# Fitting a nanobody to a DUF4325 domain, one swap at a time

How does a binder cover a surface where oily side chains sit among amides, hydroxyls and carboxylates? Burying hydrocarbon is generally favorable, but a polar group that loses its water needs a new partner. A site of helices and loops on a DUF4325 domain-containing protein from Bacteroidota posed this problem for a nanobody.

Target sequence: MQPQEISIKALIGSPYATDANDGELLYRHLALHTAENRTVEVSFEGLELVTPAFTNASFGRLILEGGVEDFELLVREVGISTPWRALLVETKKNAQRQREERTLGEQ

Starting nanobody: QVQLVESGGGLVQAGGSLRLSCAASGNIRNVHIVGWYRQTPGSQRELVATILRLESSDAGNTNYVDSVKGRFTISGDNAKNTVYLQMSSLKPEDTAVYYCNLFQFDFGSNDDDQYWGQGTQVTVSS

Co-folded model of the target and the binder:
């Protein structure tokens, strides 16, 4: 089965990916695929600004729920420029750290 | 908490250059985006250029809109908490009020702060 592709700009209707509500919208669309262990591509094409409010509520939330290893197997980011790639790397690292801290705090 | 002060605007002939400054003061987080926006009467503010800083020593990652690529350069001076917009090859179409914007945030939360400066007028005569 061919991987599904989601355009962030098309989904949120804006070149500004800066809002947690838009991040939750992306999360819900990605989760449809990842919950079924299916791959999905996410395009950053046409985005002019990206912030942690958006990436935490979308990519960060998936990593908190399922871990970075499963995320990297299922979600492929495409069309991403250097600044937003660097921001996303930090989002993923912080989400994985938070996931690990929650596990330790439960003990 | 954070205050932004723009300076360096003025009147310049087409083909000329100007350097805008955005001096930030207050509690500035290590992770932030500074953006230059511009606005003409009757229009919304539009993004011109951004610089993303991920660490206090980071030189920054820059991004530009197509209409200014090759003519404008955004840069930062961490020691002075100041961001610059070097504008070259200016055109009458670049005439606008230029605003500095700061988004600062924490990767561990959805909490971010946004601040605007008062603006500085750039007028490019033919």
């Amino acid at each position: 089965m061919q991987p599904q592709e989601i355009s962030i700009k098309a989904l949120i209707g804006s070149p500004y990916a800066t809002d947690a509500n838009d991040g939750e919208l992306l999360y819900r669309h990605l989760a449809l695929h990842t919950a079924e262990n299916r791959t999905v591509e996410v395009s950053f094409e046409g985005l002019e600004l990206v912030t942690p409010a958006f990436t935490n509520a979308s990519f960060g939330r998936l990593i908190l729920e399922g871990g970075v290893e499963d995320f990297e197997l299922l979600v492929r980011e495409v069309g991403i420029s250097t600044p937003w790639r660097a921001l996303l790397v930090e989002t993923k690292k912080n989400a994985q750290r938070q996931r690990e801290e929650r596990t330790l705090g439960e003990q | 908490q954070v205050q932004l002060v723009e300076s360096g605007g003025g009147l310049v002939q087409a083909g000329g250059s100007l350097r805008l400054s955005c001096a930030a003061s207050g509690n500035i987080r290590n992770v932030h985006i500074v953006g230059w926006y511009r606005q003409t009467p009757g229009s919304q503010r539009e993004l011109v250029a951004t610089i993303l800083r991920l660490e206090s020593s980071d030189a920054g990652n820059t991004n530009y809109v197509d209409s200014v690529k090759g003519r404008f350069t955004i840069s930062g001076d961490n020691a002075k908490n100041t961001v610059y917009l070097q504008m070259s090859s200016l055109k009458p179409e670049d005439t606008a009020v230029y605003y500095c914007n700061l988004f600062q945030f924490d990767f561990g939360s959805n909490d971010d702060d946004q601040y605007w400066g008062q603006g500085t007028q750039v007028t490019v005569s033919s």

The complexes here were modeled, and every outcome was predicted from them rather than measured. Numbering is sequential along each chain, not by an antibody scheme.

At the start, all three of the nanobody's binding loops, the CDRs, touched the target. CDR1 met target L49, CDR2 lay against the helical stretch from P83 to E90, and CDR3 reached from L49 and P52 across to N94. Each mutant was built on the running best and compared with it.

## I33T

I33T made the nanobody far less likely to bind, by the model. In CDR1, isoleucine had rested against target L49, and with threonine the complex could not be placed reliably. A smaller, more polar side chain probably made a poor partner for that leucine. I33 stayed.

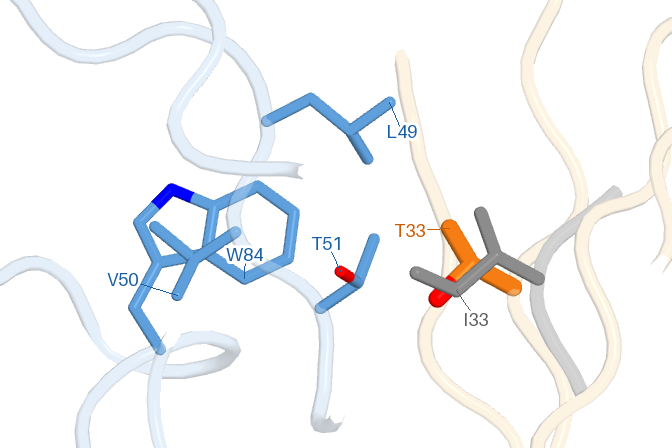
I33T near target L49, V50, T51 and W84, with the old side chain in gray, the new in orange and target residues in blue. The close-ups each come from a single predicted structure, whose polar contacts are dashed; a bond that most other predictions lack is treated as absent in the text.

## F105L

Predicted affinity was higher with F105L, which became the running best. Leucine kept this CDR3 position's contact with target P52. Elsewhere, binder S56 gained a hydrogen bond to target E90, and binder F103 reached target T51. Trimming the ring to a smaller hydrophobe may have let the surrounding loops settle closer.

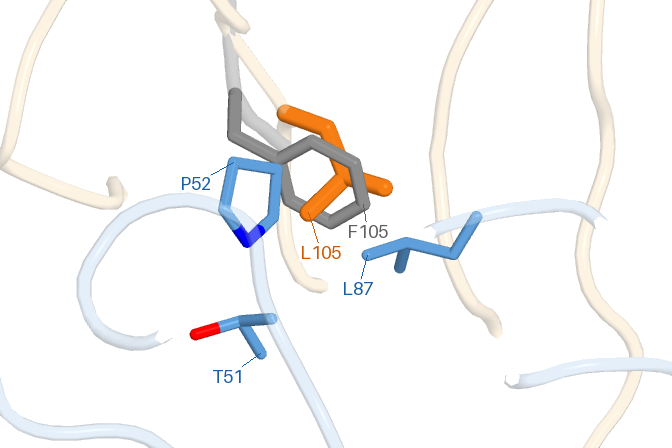
F105L beside target T51, P52 and L87.

## D106N

D106N left predicted affinity essentially unchanged. Both the acid and the amide at this CDR3 position only grazed target P52 and N56, suggesting that the charge mattered little. Binder N61 picked up a contact with target P83, while binder S56 lost its bond to E90. The swap was not kept.

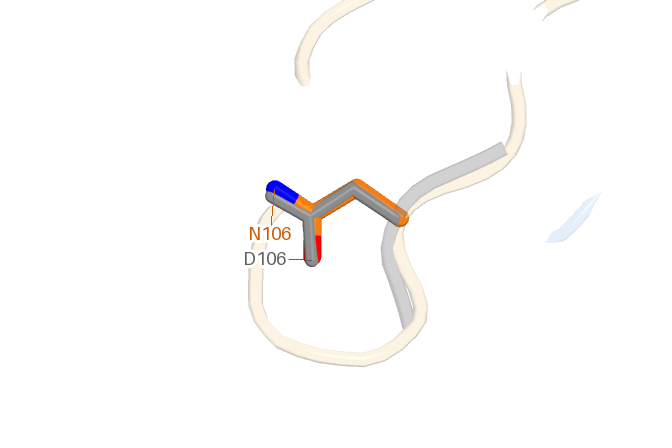
D106N, with no target residue near enough to be drawn.

## L54I

The L54I mutant was a poorer predicted binder and was set aside. In CDR2, leucine had spanned target A86 and E90, whereas isoleucine touched only E90. The two are isomers, so shape was the likely cause: isoleucine branches nearer the backbone.

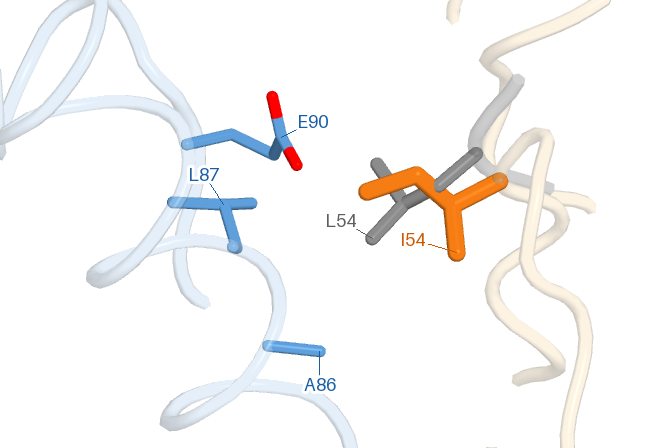
L54I against target A86, L87 and E90.

## F107Y

F107Y was predicted to impair binding severely. This CDR3 phenylalanine had nestled among target P52, L87, E90, T91 and N94, with its backbone hydrogen-bonded to N56 and N94. Tyrosine yielded no trustworthy complex. The ring probably fitted its surroundings too closely to accept an added hydroxyl, and F107 remained.

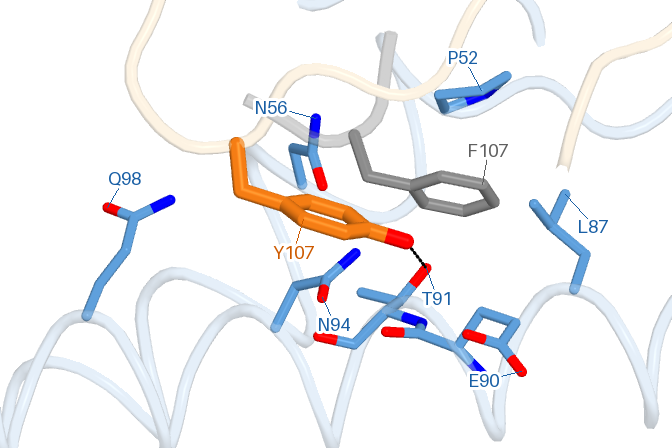
F107Y among target P52, N56, L87, E90, T91 and N94.

## N110F

By the score, N110F was far inferior, and it was dropped. The CDR3 asparagine had lain against target A20, but the mutant's position on the target was uncertain. Although an alanine neighbor might seem to invite a hydrophobe, a phenyl ring may simply have been too big.

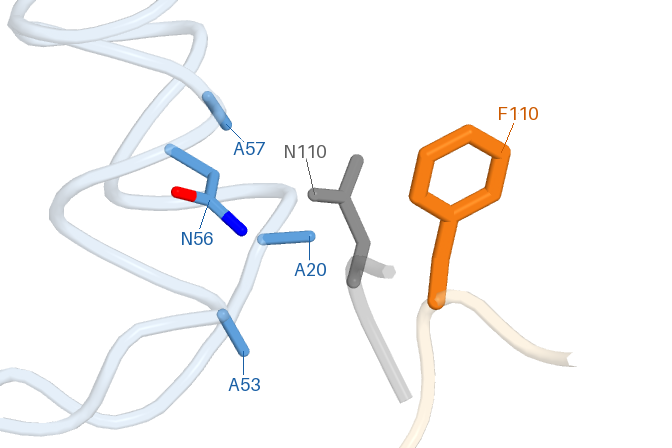
N110F laid onto the earlier design's pose, near target A20, A53, N56 and A57.

## L105I

Predicted affinity was much lower after L105I, so leucine stayed in CDR3. Isoleucine still touched target P52, but binder I33 lost target W84, L54 lost A86, and S56 lost its bond to E90. Unlike leucine and phenylalanine, isoleucine branches at the beta carbon, which may have shifted the loop and loosened the wider interface.

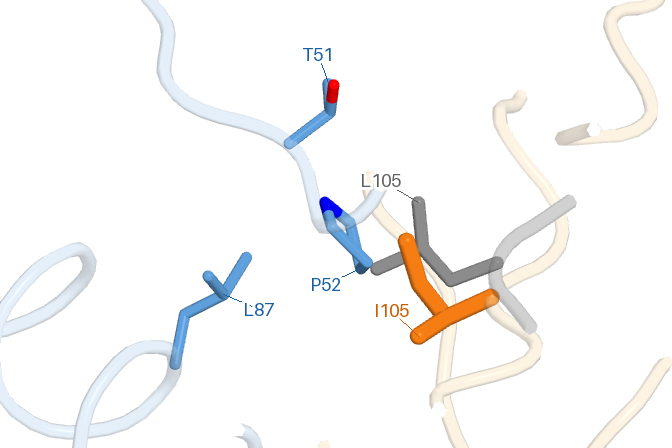
L105I next to target T51, P52 and L87.

## S56N

With S56N, the nanobody was about as likely to bind as before, by the model. The CDR2 serine had hydrogen-bonded to target E90, while asparagine found no lasting partner. That bond apparently contributed little, perhaps because water could replace it. The running best kept serine.

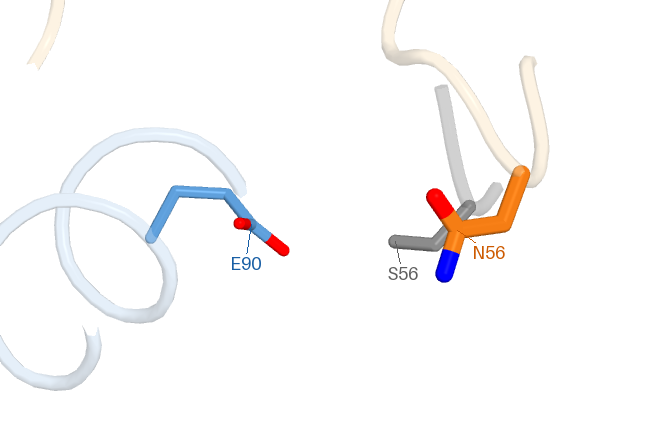
The binder's S56N swap near target E90.

## L52G

L52G produced a far poorer predicted binder and was discarded. This CDR2 leucine had covered target P83 and L87, and glycine held neither. Binder L54 and N61 took up contacts with L87 and P83, respectively, but binder I33 lost target W84, and binder E55 came close to the like-charged target E90. Removing a well-fitted hydrophobe seems to have forced an unfavorable rearrangement.

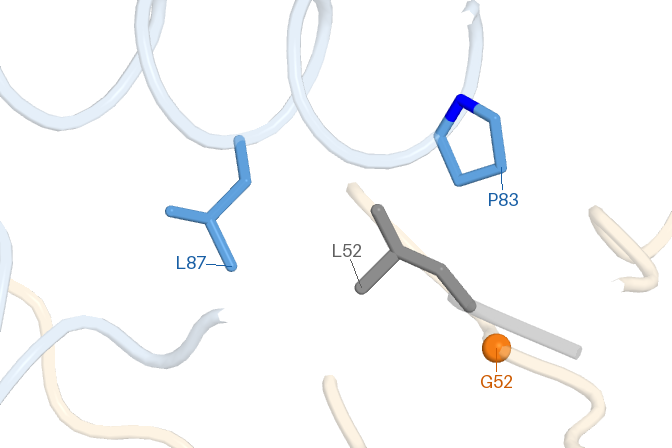
L52G opposite target P83 and L87.

## L52F

L52F was also predicted to impair binding greatly. Phenylalanine retained target P83 but not L87, and the backbone of binder F107 lost its bond to target N94. Together with glycine, this suggested that the position needed leucine's particular size and shape. L52 was retained.

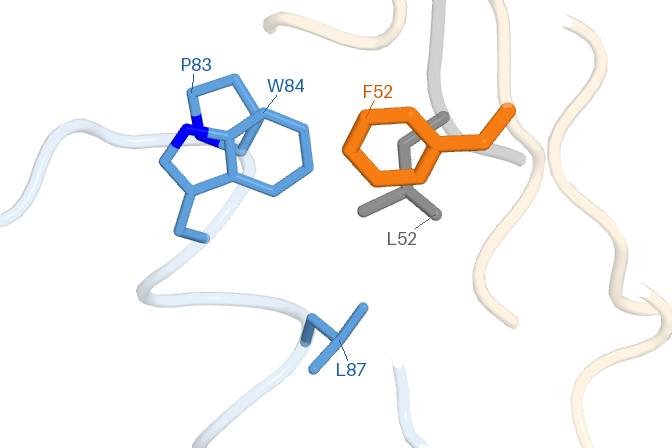
L52F alongside target P83, W84 and L87.

## L54F

The model rated L54F less likely to bind, and it went no further. The CDR2 ring touched target A86 but gave up E90. Binder L52 also lost target L87, and binder S56 lost its hydrogen bond. Of the three side chains tried here, only leucine bridged A86 and E90, a plausible reason for its advantage.

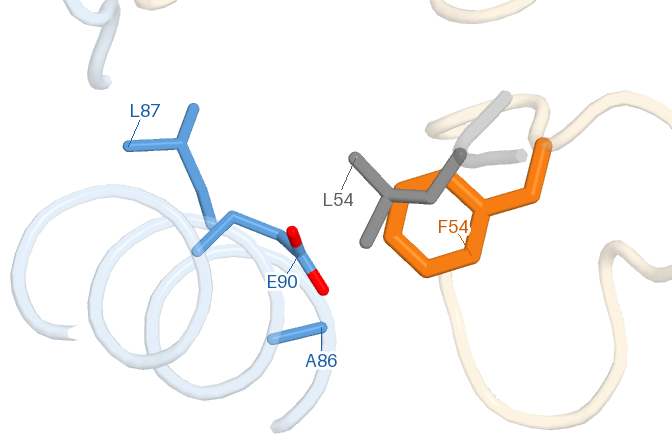
L54F beside target A86, L87 and E90.

## F107M

F107M lowered predicted affinity sharply and was not adopted. With methionine replacing the CDR3 ring between target P52 and the helix bearing L87 to N94, no dependable arrangement emerged. Methionine is nonpolar but flexible, and tyrosine is aromatic but longer and more polar, so the site seemed to favor a plain, rigid phenyl ring.

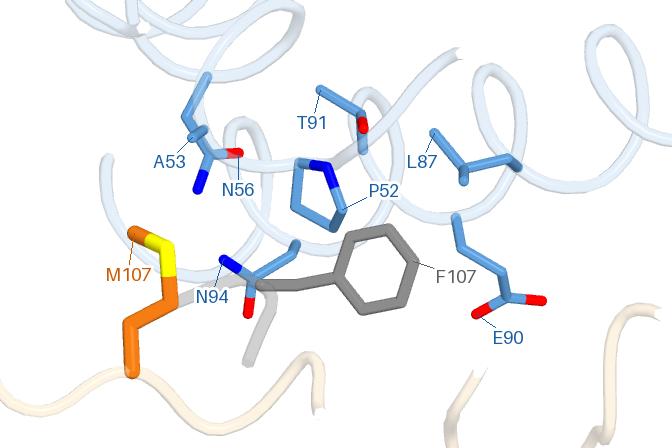
F107M laid onto the earlier design's pose, among target P52, N56, L87, E90, T91 and N94.

## D112V

D112V was far inferior to the running best by the score. Aspartate in CDR3 had formed a hydrogen bond with target T51, and the valine mutant could not be positioned with confidence. Valine's side chain cannot accept a hydrogen bond, so the swap probably removed a polar anchor. D112 stayed.

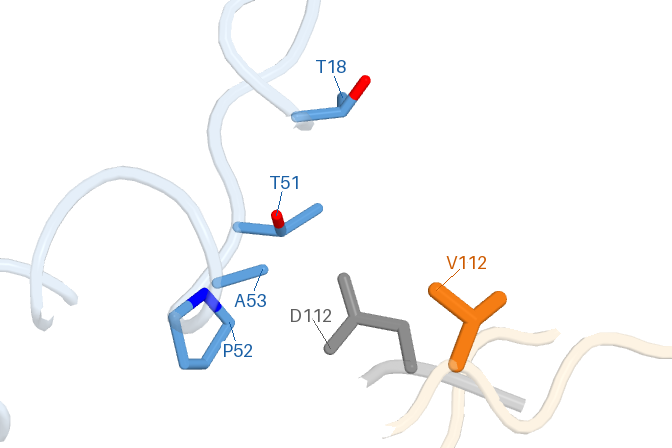
D112V near target T18, T51, P52 and A53.

## F103I

F103I was predicted to improve binding and joined F105L in the running best. The CDR3 phenylalanine had pressed against target L49 and T51, while isoleucine only brushed them. Lighter contact does not itself explain the gain, though a smaller side chain may have eased crowding.

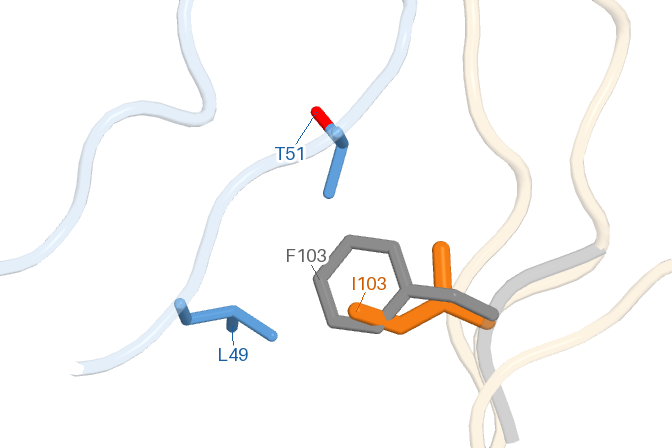
F103I facing target L49 and T51.

## V31N

The V31N mutant was a better predicted binder and became the running best. Neither valine nor asparagine at this CDR1 position made a persistent contact with the target, so the contacts offered no explanation. An effect on the loop's shape or solvation was possible.

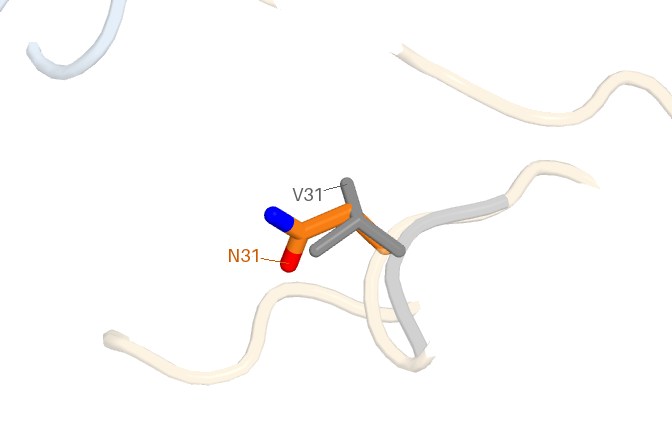
V31N, with no target residue close enough to appear.

## I33F

I33F made binding much less likely, by the model, and was rejected. Isoleucine in CDR1 had touched target L49 and W84. Phenylalanine instead met T51 and P52, with the nanobody sitting differently on the target. Taken with threonine, this pointed to a need for a medium-sized hydrophobe.

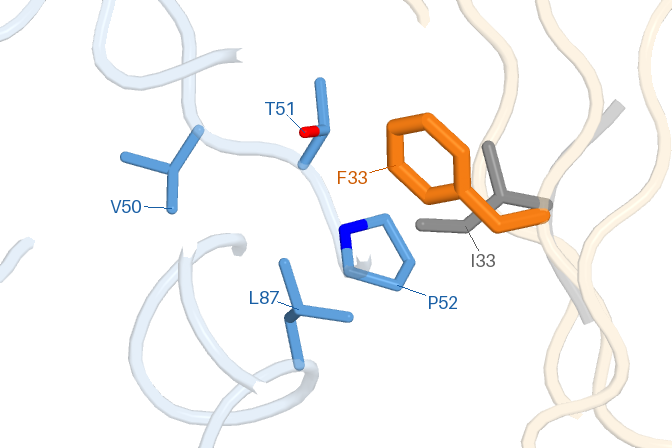
I33F with the old binder laid onto the new pose, near target V50, T51, P52 and L87.

## V31N/F103I/F105L

The best design overall carried V31N/F103I/F105L. It was a far better predicted binder than the starting nanobody, and its interface was modeled with confidence.

Final nanobody: QVQLVESGGGLVQAGGSLRLSCAASGNIRNNHIVGWYRQTPGSQRELVATILRLESSDAGNTNYVDSVKGRFTISGDNAKNTVYLQMSSLKPEDTAVYYCNLIQLDFGSNDDDQYWGQGTQVTVSS

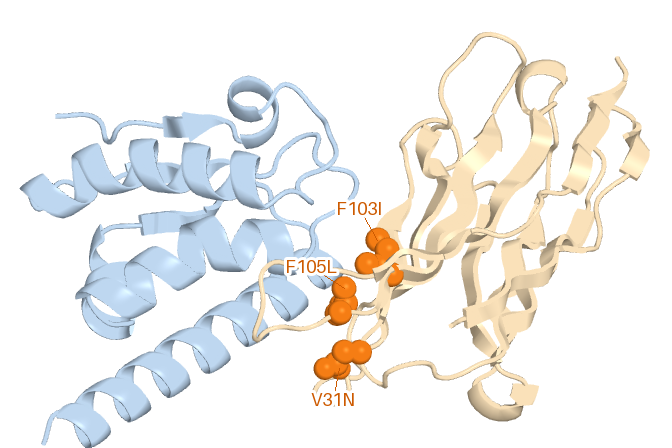
The whole final complex, with the target in pale blue, the binder in pale orange and the V31N/F103I/F105L side chains as orange spheres.

## What this target wants from a binder

The predictions favored closely fitted hydrophobes. In CDR3, that meant phenylalanine at 107 among target P52, L87, E90, T91 and N94, leucine at 105 on P52, and isoleucine at 103 by T51. In the other loops, binder I33 covered target L49 and W84, L52 covered P83 and L87, and L54 bridged A86 and E90.

Around these, the predictions favored polar residues: binder D112 bonding to target T51, N110 beside target A20, and N31, which lacked a steady contact. The backbones of binder F107 and S109 bonded to target N56, whereas the bond from binder S56 to target E90 looked dispensable. The framework also contacted the target, through binder L47 at Y16 and E48 and binder N63 and V65 at E48, but those positions went untested.

The changes to avoid, by the model, were aromatic rings at binder positions 33, 52, 54 and 110, shrinking I33 or L52, and replacing the acid at 112 with a hydrophobe. Even conservative swaps, such as leucine to isoleucine at 54 or 105 and phenylalanine to tyrosine at 107, lowered predicted affinity, suggesting that shape mattered here as much as chemical class.